Target, cell division protein ZapA from Flavobacteriales: METIRLNIAGREYPLRAPASEVENLRRAAATINDQFDAFKAQFNAEDPVDLLAMTALHLATRGQPKDQDKAASTEHIPEATRERMAEISTHLKHLLEV

Starting binder, a 121-residue nanobody (VHH): QVQLQESGGGLVQPGGSLRLSCAASGFPFRFEYMSWVRQAPGEGREWVSSISSNGRNTWYADSVKGRFTIARDNVKNTLYLLMDSLKSDDTAVYYCAKTYSSFSDSPVEYWGQGTQVTVSS

Computed backbone of the complex, before any changes:
Amino acid sequence: METIRLNIAGREYPLRAPASEVENLRRAAATINDQFDAFKAQFNAEDPVDLLAMTALHLATRGQPKDQDKAASTEHIPEATRERMAEISTHLKHLLEV
Amino acid sequence: QVQLQESGGGLVQPGGSLRLSCAASGFPFRFEYMSWVRQAPGEGREWVSSISSNGRNTWYADSVKGRFTIARDNVKNTLYLLMDSLKSDDTAVYYCAKTYSSFSDSPVEYWGQGTQVTVSS
């Protein structure tokens, strides 16, 4: 077990993990941050909680087990997941227009 | 042990160009935000630019926007700053920095040694 510190959305989080998982955790944090920054740029948004919520939902819907073998493009995303992502994007757009 | 080694500074005339490099070692460079910060004589340190871990997102201080370009090579573990249209106000020591986020006020975790850039007629 090792203690590592991950940067997520500008905050440092200490975690304990087996040495074999450290690279996966660092890659996961980088993935979260890349999506966070993409939403920040796309919506010109500054509220980290909103951005993290959008990021978490986006990543959670992409990680469903039966879709991993087809995750080469957006056309591999199930229709129901794609519809949910469109609904969330539309709601967030309306919120950010205020 | 973490090392950030800048190079490519020098003396250049106004309107000139320079390319700074920063060789990184001792940490997982490809997963980290990287930034350039500069310090002019007699002044505090000023954030210049930041880049996301995969290089897809970049951010610039207003004073350098349109003139400077940040880039990274995650195979070579190297950070770059391409500086065009240099002005005397750009004279400073330029530091490579490992930072926690894209925000201009992010704390710096590791600092480089610095490379001097001097713009004079």

The site considered on ZapA comprised a helical surface (Glu23, Arg26, Arg27, Ala30, Asn33, Asp34, Asp37, Ala38 and Ala41) and the strand residues Asn7 and Glu12. All structures and outcomes reflect a prediction model's view of the interface rather than laboratory measurement.

Numbering is sequential along each chain and follows no antibody scheme. All mutations were made in the binder, each time in the parent sequence, meaning the best design so far. The starting nanobody could not be placed reliably on the target.

## Variant 1

Given p.Ser101Leu, the variant was expected to fall short of the parent sequence in binding ZapA. A small hydroxyl side chain in CDR3 became larger and hydrophobic. Neither binder had a dependable pose, so contacts could not explain the decline, and serine was retained.

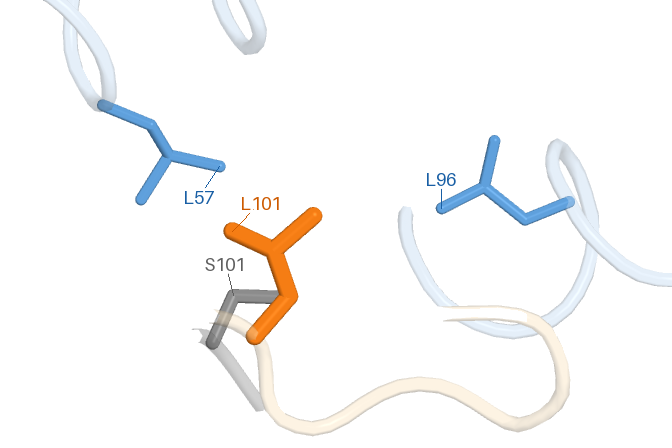
Mutation p.Ser101Leu with target Leu57 and Leu96, the old binder superposed on the new pose (old side chain gray, new orange, target residues blue). Here and below, any dashes link polar atoms that lie close in one sampled model; a bond that most other predictions lack is treated as absent in the text.

## Variant 2

Versus the parent sequence, p.Phe31Tyr with p.Tyr33Ser was predicted to bind about equally well. CDR1 gained a hydroxyl at position 31 and lost an aromatic ring at 33. Placement on the target remained uncertain, and the pair was not adopted.

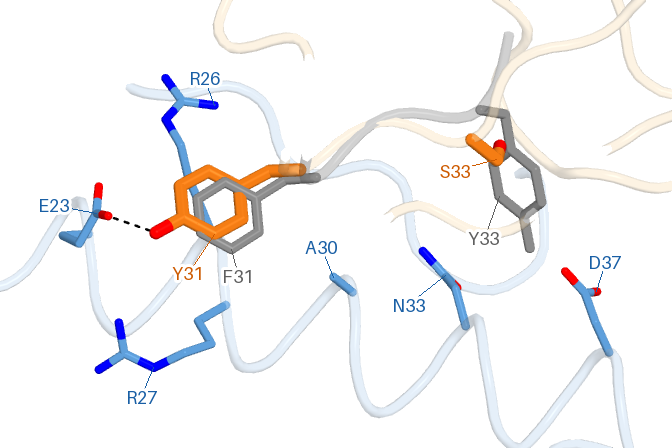
Mutations p.Phe31Tyr and p.Tyr33Ser with target Glu23, Arg26, Arg27, Ala30, Asn33 and Asp37.

## Variant 3

The binder with p.Phe31Lys and p.Glu32Phe was a weaker predicted hit than the parent sequence. The pair moved an aromatic ring one position along CDR1 and made the loop more positive. No trustworthy pose was available to assign a cause, and both were dropped.

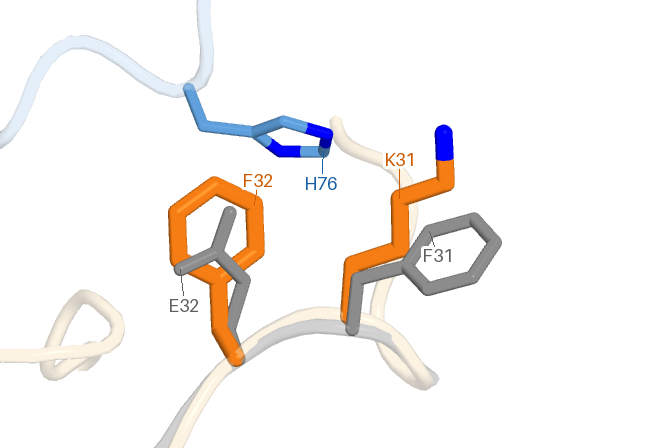
Mutations p.Phe31Lys and p.Glu32Phe with target His76, the old binder superposed on the new pose.

## Variant 4

In the p.Tyr100Thr variant, modelled binding was about as strong as in the parent sequence. Exchanging a large aromatic residue in CDR3 for a small, branched, polar one left the pose unresolved, and the parent was kept.

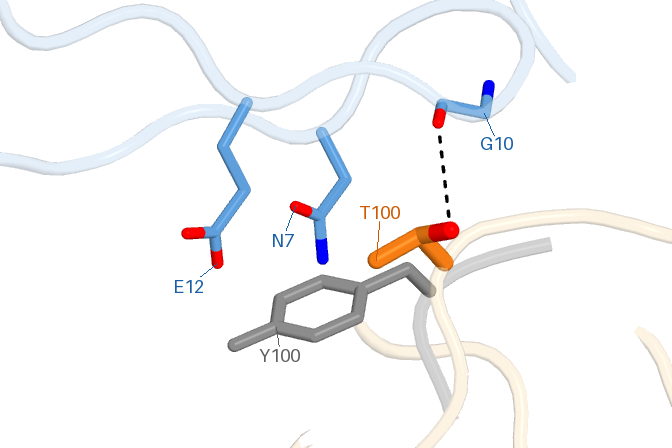
Mutation p.Tyr100Thr with target Asn7, Gly10 and Glu12.

## Variant 5

For p.Phe31Tyr alone, the computed outcome against the parent sequence was essentially flat for binding. A pose nevertheless emerged, in which binder Tyr31 hydrogen-bonded to target Glu23 and lay against Glu23, Arg26 and Arg27. Tyrosine can rest its ring on such long side chains while offering a hydroxyl to a carboxylate, but without a clear gain it was not adopted here.

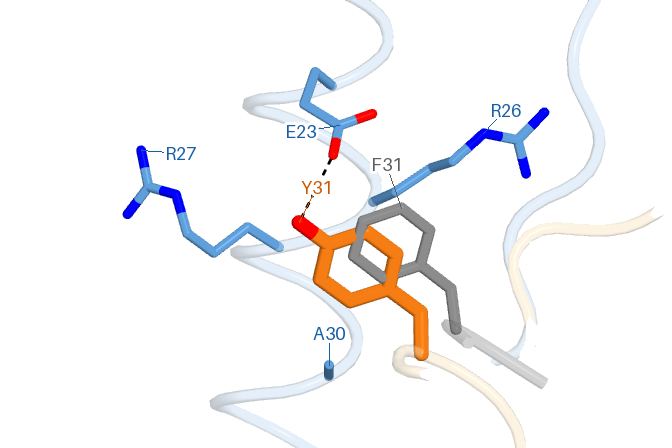
Mutation p.Phe31Tyr with target Glu23, Arg26, Arg27 and Ala30.

## Variant 6

Given p.Ser52Asn and p.Asn57Val, the variant was expected to surpass the parent sequence in binding. Unlike its parent, it had a defined pose. In CDR2, Val57 packed against target Asp37, while Asn52 only grazed target Asp34 and Asp37. A compact nonpolar side chain may have helped seat the loop on the helix, although neither mutation was tested alone. Both were carried forward.

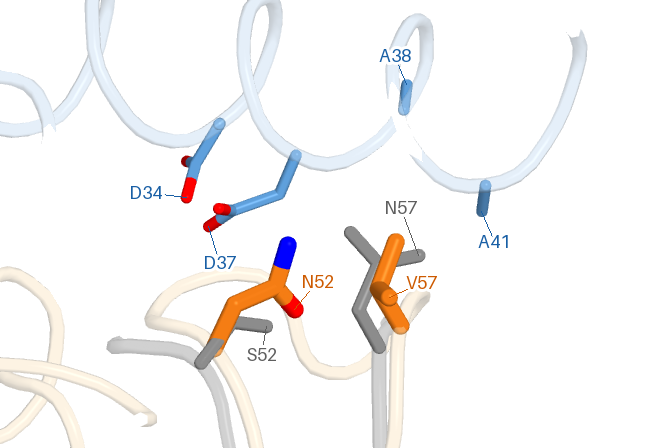
Mutations p.Asn57Val and p.Ser52Asn with target Asp34, Asp37, Ala38 and Ala41.

## Variant 7

Versus the new parent sequence, p.Phe31Tyr with p.Tyr100Thr was predicted to bind better. Binder Tyr31 preserved the phenylalanine's packing against target Glu23, Arg26, Arg27 and Ala30 and added a hydrogen bond to Glu23. Binder Thr100, like the tyrosine before it, rested on target Asn7. Elsewhere, binder Arg30 no longer lay near the like-charged target Arg27, and binder Ser53 lost a backbone hydrogen bond to target Asp34.

Each mutation had been neutral alone in the starting design, so the gain may have required their combination or the altered CDR2. Both were kept.

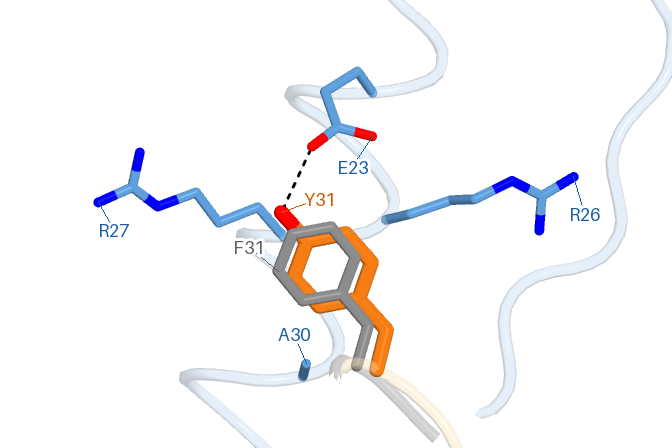
Mutation p.Phe31Tyr with target Glu23, Arg26, Arg27 and Ala30.

## Variant 8

The binder with p.Val57Lys and p.Thr100Val was a far weaker predicted hit than the parent sequence. Binder Val57 and Thr100 had contacted target Asp37 and Asn7, respectively, but the variant could no longer be placed with confidence. A long lysine may have fitted poorly despite the nearby acids, or the threonine hydroxyl may have mattered. Both mutations were rejected.

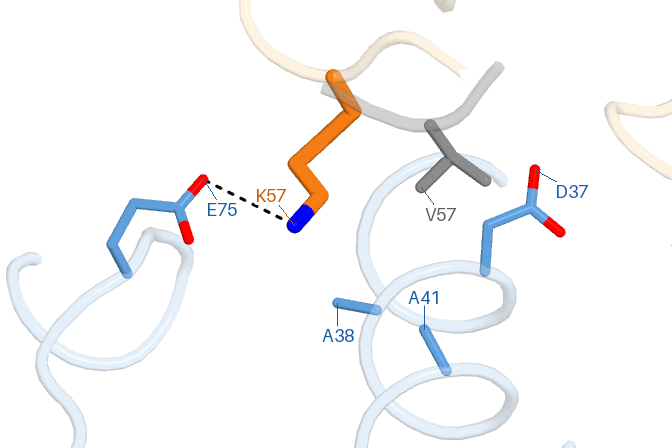
Mutation p.Val57Lys with target Asp37, Ala38, Ala41 and Glu75.

## Variant 9

In the variant with p.Pro28Ser and p.Glu109Asp, modelled binding was about as strong as in the parent sequence. Position 28 in CDR1 traded a glancing contact with target Arg26 for one with Glu23, and neither acid at CDR3 position 109 engaged ZapA consistently. Binder Ser53 regained its backbone hydrogen bond to target Asp34 without evident benefit, and the parent stood.

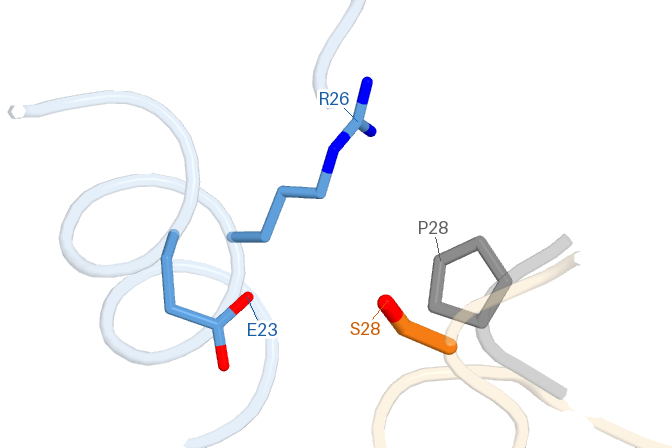
Mutation p.Pro28Ser with target Glu23 and Arg26.

## Variant 10

For p.Phe103Gly, the computed outcome against the parent sequence was positive for binding. The CDR3 phenylalanine had only brushed target Lys40, and glycine made no lasting contact. The pose shifted, and the backbone hydrogen bond between binder Ser53 and target Asp34 returned. Removing a bulky ring or freeing the loop may have let the binder settle more favorably. Gly103 was carried forward.

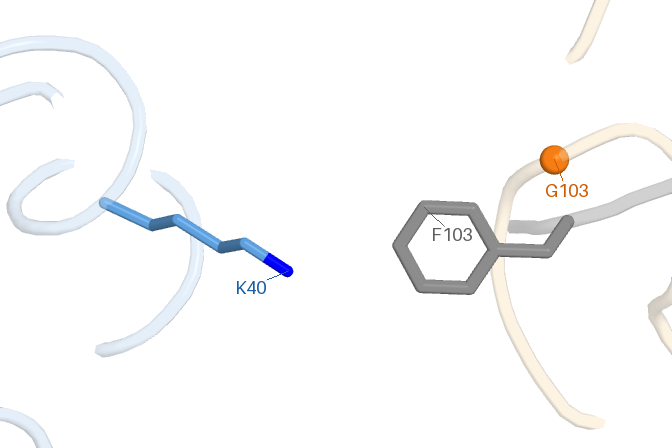
Mutation p.Phe103Gly with target Lys40.

## Variant 11

Given p.Tyr31Phe and p.Ser53Met, the variant was expected to fall far short of the parent sequence in binding. In the parent, binder Tyr31 hydrogen-bonded to target Glu23, and Ser53 in CDR2 held target Asp34 through both backbone and side chain. The variant lacked both hydroxyls and had no reliable pose. Since Phe31 had been compatible with a pose in variant 6, the bulkier methionine was a plausible but unproven cause. Neither mutation was kept.

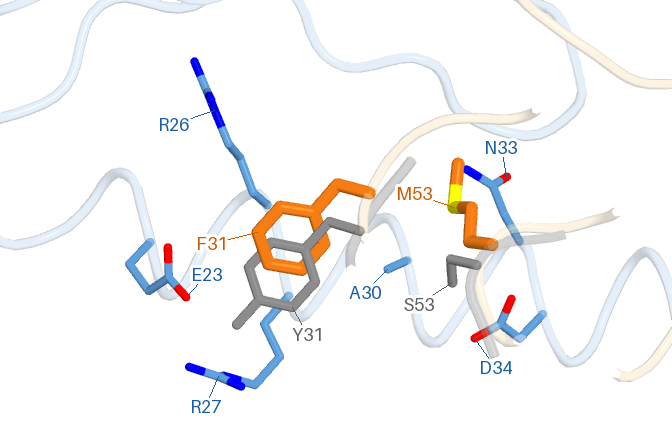
Mutations p.Tyr31Phe and p.Ser53Met with target Glu23, Arg26, Arg27, Ala30, Asn33 and Asp34.

## Variant 12

Versus the parent sequence, p.Glu32Asp was predicted to bind about equally well. The CDR1 side chain became shorter but kept its charge, and neither form contacted ZapA steadily. Glutamate was retained.

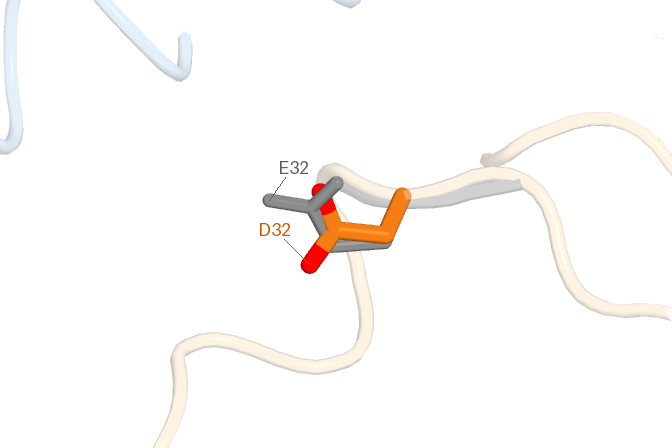
Mutation p.Glu32Asp, the old binder superposed on the new pose, with no target residue near enough to draw.

## Variant 13

The binder with p.Thr58Ala was a predicted hit comparable to the parent sequence. Although adjacent to binder Val57 in CDR2, position 58 made no persistent target contact before or after, suggesting that its hydroxyl contributed little. The parent was unchanged.

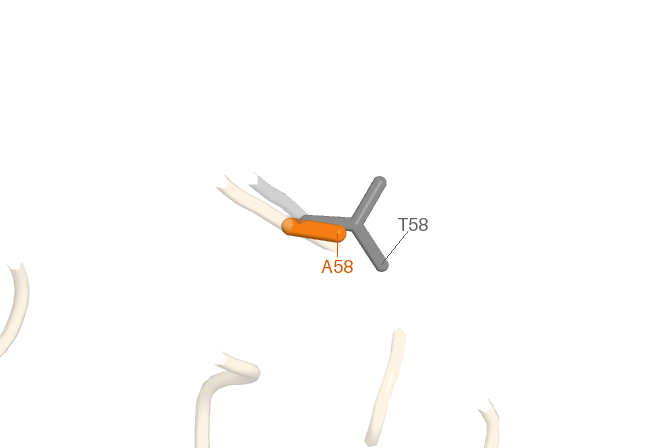
Mutation p.Thr58Ala, with no target residue near enough to draw.

## Variant 14

In the p.Phe29Ile variant, modelled binding was about as strong as in the parent sequence. This CDR1 position remained hydrophobic and without a stable target contact, consistent with the neutral result. Phenylalanine stayed.

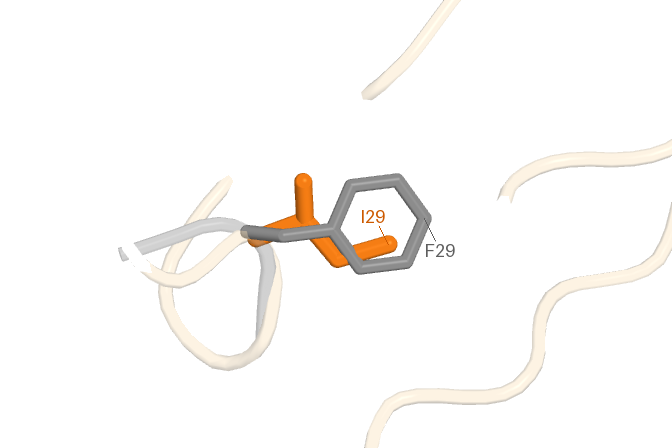
Mutation p.Phe29Ile, with no target residue near enough to draw.

## Variant 15

For p.Ser106Ala with p.Pro107Arg, the computed outcome against the parent sequence was positive for binding. Neither original CDR3 residue had engaged ZapA steadily, nor did Ala106. Arg107, however, formed a salt bridge with target Glu12, and binder Thr100 recovered its packing against target Asn7. The long cationic side chain probably helped secure CDR3 to the strand residues, although the two mutations were not separated. Both were carried forward.

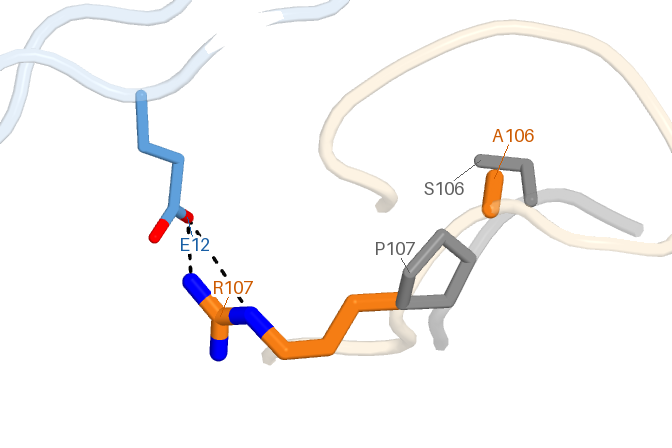
Mutations p.Pro107Arg and p.Ser106Ala with target Glu12.

## Variant 16

Given p.Asn54Gln and p.Thr100Leu, the variant was expected to fall short of the parent sequence in binding. In CDR2, Gln54 lay against target Asp34 as asparagine had. Binder Leu100 extended the packing from target Asn7 to Arg5 and Glu12 and made a backbone hydrogen bond to Asn7.

The pose shifted, and binder Asn52 gained a hydrogen bond to target Asp37, binder Arg56 a salt bridge with Asp34, and binder Val57 packing against Ala41. Binder Ser53, however, lost its backbone and side-chain hydrogen bonds to target Asp34, which may have outweighed these additions. The pair was discarded.

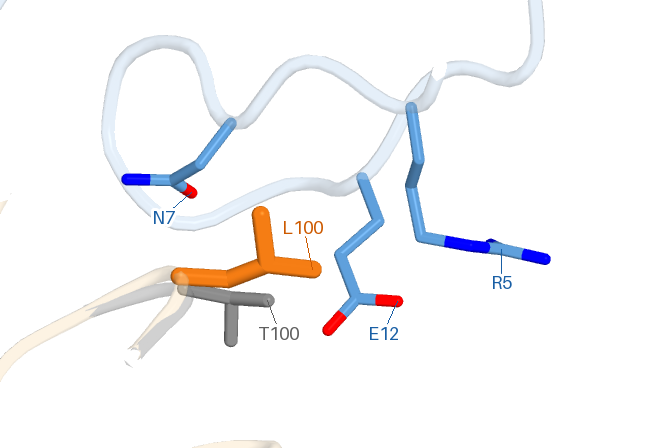
Mutation p.Thr100Leu with target Arg5, Asn7 and Glu12, the old binder superposed on the new pose.

## Variant 17

Versus the parent sequence, p.Asn54Arg with p.Thr100His was predicted to bind worse. Binder Arg54 kept the packing against target Asp34, added a salt bridge to it, and both contacted and hydrogen-bonded to target Thr31. Binder His100 lay against target Asn7 and Glu12, with a backbone hydrogen bond to Asn7. Binder Asn52 gained hydrogen bonds to target Asp34 and Asp37, and binder Arg56 paired with Asp34.

Binder Ser53 again lost its hold on target Asp34, and binder Tyr33 no longer packed against target Asn33. The new contacts may have displaced a more favorable arrangement, and the parent was kept.

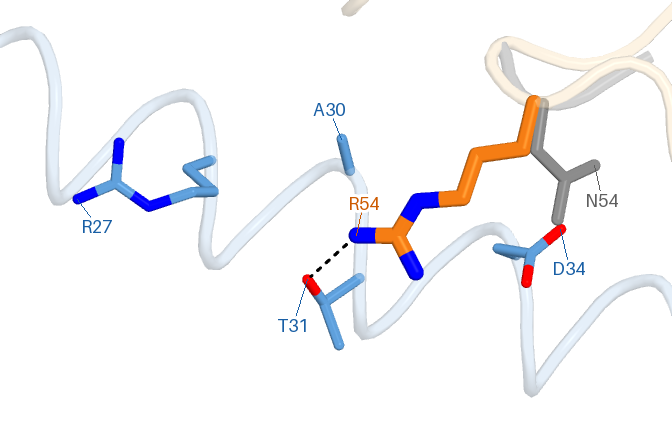
Mutation p.Asn54Arg with target Arg27, Ala30, Thr31 and Asp34.

## Variant 18

The binder with p.Arg30Lys and p.Arg107Gly was a weaker predicted hit than the parent sequence. Salt bridges from binder Arg30 to target Glu23 and from binder Arg107 to target Glu12 disappeared, even though lysine preserved the charge in CDR1. New hydrogen bonds from binder Tyr33 to the target Asn33 backbone, and from binder Asn52 and the Asn54 backbone to target Asp34, apparently did not compensate. The loss could not be apportioned, and both arginines were retained.

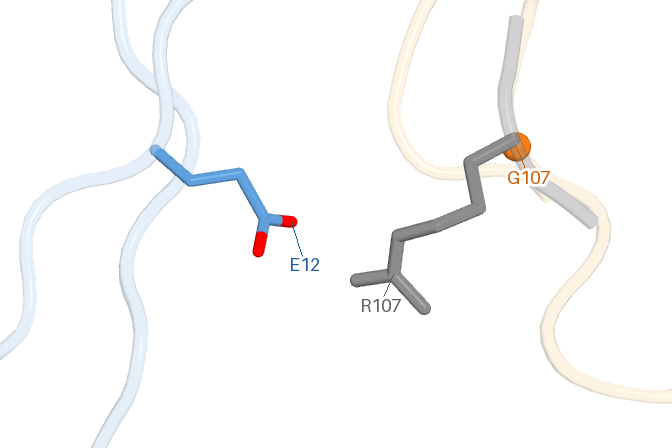
Mutation p.Arg107Gly with target Glu12.

## Variant 19

In the variant with p.Pro28Thr and p.Glu109Asp, modelled binding was about as strong as in the parent sequence. Binder Pro28 had skimmed target Arg26, and binder Glu109 had sat near the like-charged target Glu12. The pose shifted, and neither replacement made a steady contact. Any relief of repulsion brought no net gain, so the pair was not adopted.

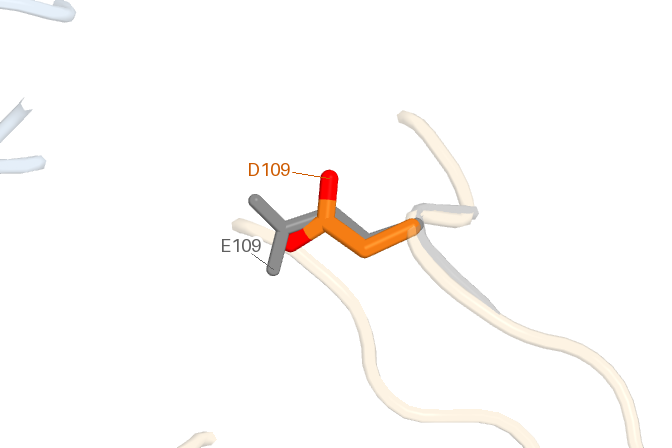
Mutation p.Glu109Asp, the old binder superposed on the new pose, with no target residue near enough to draw.

## Final design and target preferences

Variant 15 was the best overall and was predicted to bind far better than the starting nanobody, although its interface was modelled with only moderate confidence. It carried p.Phe31Tyr, p.Ser52Asn, p.Asn57Val, p.Tyr100Thr, p.Phe103Gly, p.Ser106Ala and p.Pro107Arg.

Final sequence: QVQLQESGGGLVQPGGSLRLSCAASGFPFRYEYMSWVRQAPGEGREWVSSINSNGRVTWYADSVKGRFTIARDNVKNTLYLLMDSLKSDDTAVYYCAKTTSSGSDARVEYWGQGTQVTVSS

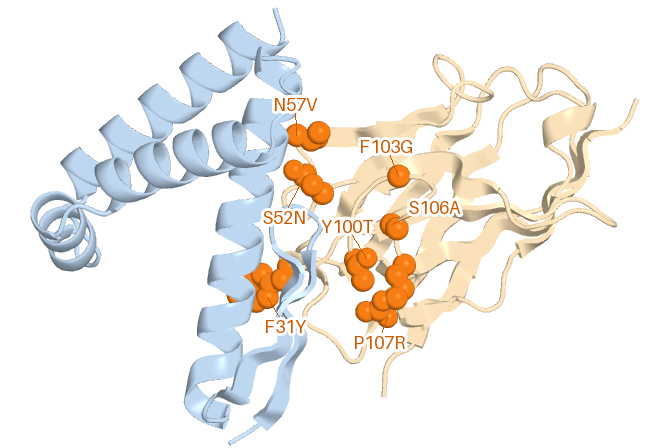
The final complex, with ZapA pale blue, the binder pale orange and side chains that differ from the start as orange spheres.

Along the ZapA helix, the predictions favored a hydroxyl-bearing aromatic residue at binder position 31, covering target Glu23, Arg26, Arg27 and Ala30 and hydrogen-bonding to Glu23. In CDR2 they favored compact side chains, with Ser53 hydrogen-bonding to target Asp34, Asn54 resting on the same acid and Val57 on target Asp37. Binder Tyr33 and Trp59 added aromatic packing against Asp37, with Tyr33 also hydrogen-bonding to it. Arginines at binder positions 30 and 107 paired with target Glu23 and Glu12, while CDR3 fared best with a small threonine at 100 against target Asn7 and glycine at 103.

The predictions disfavored replacing those arginines, lengthening the side chains at binder positions 53, 54 or 57, and exchanging Thr100 for valine, leucine or histidine, although all these changes were tested only in pairs. Additional contacts did not improve predicted binding when they came at the expense of the hydrogen bonds between binder Ser53 and target Asp34.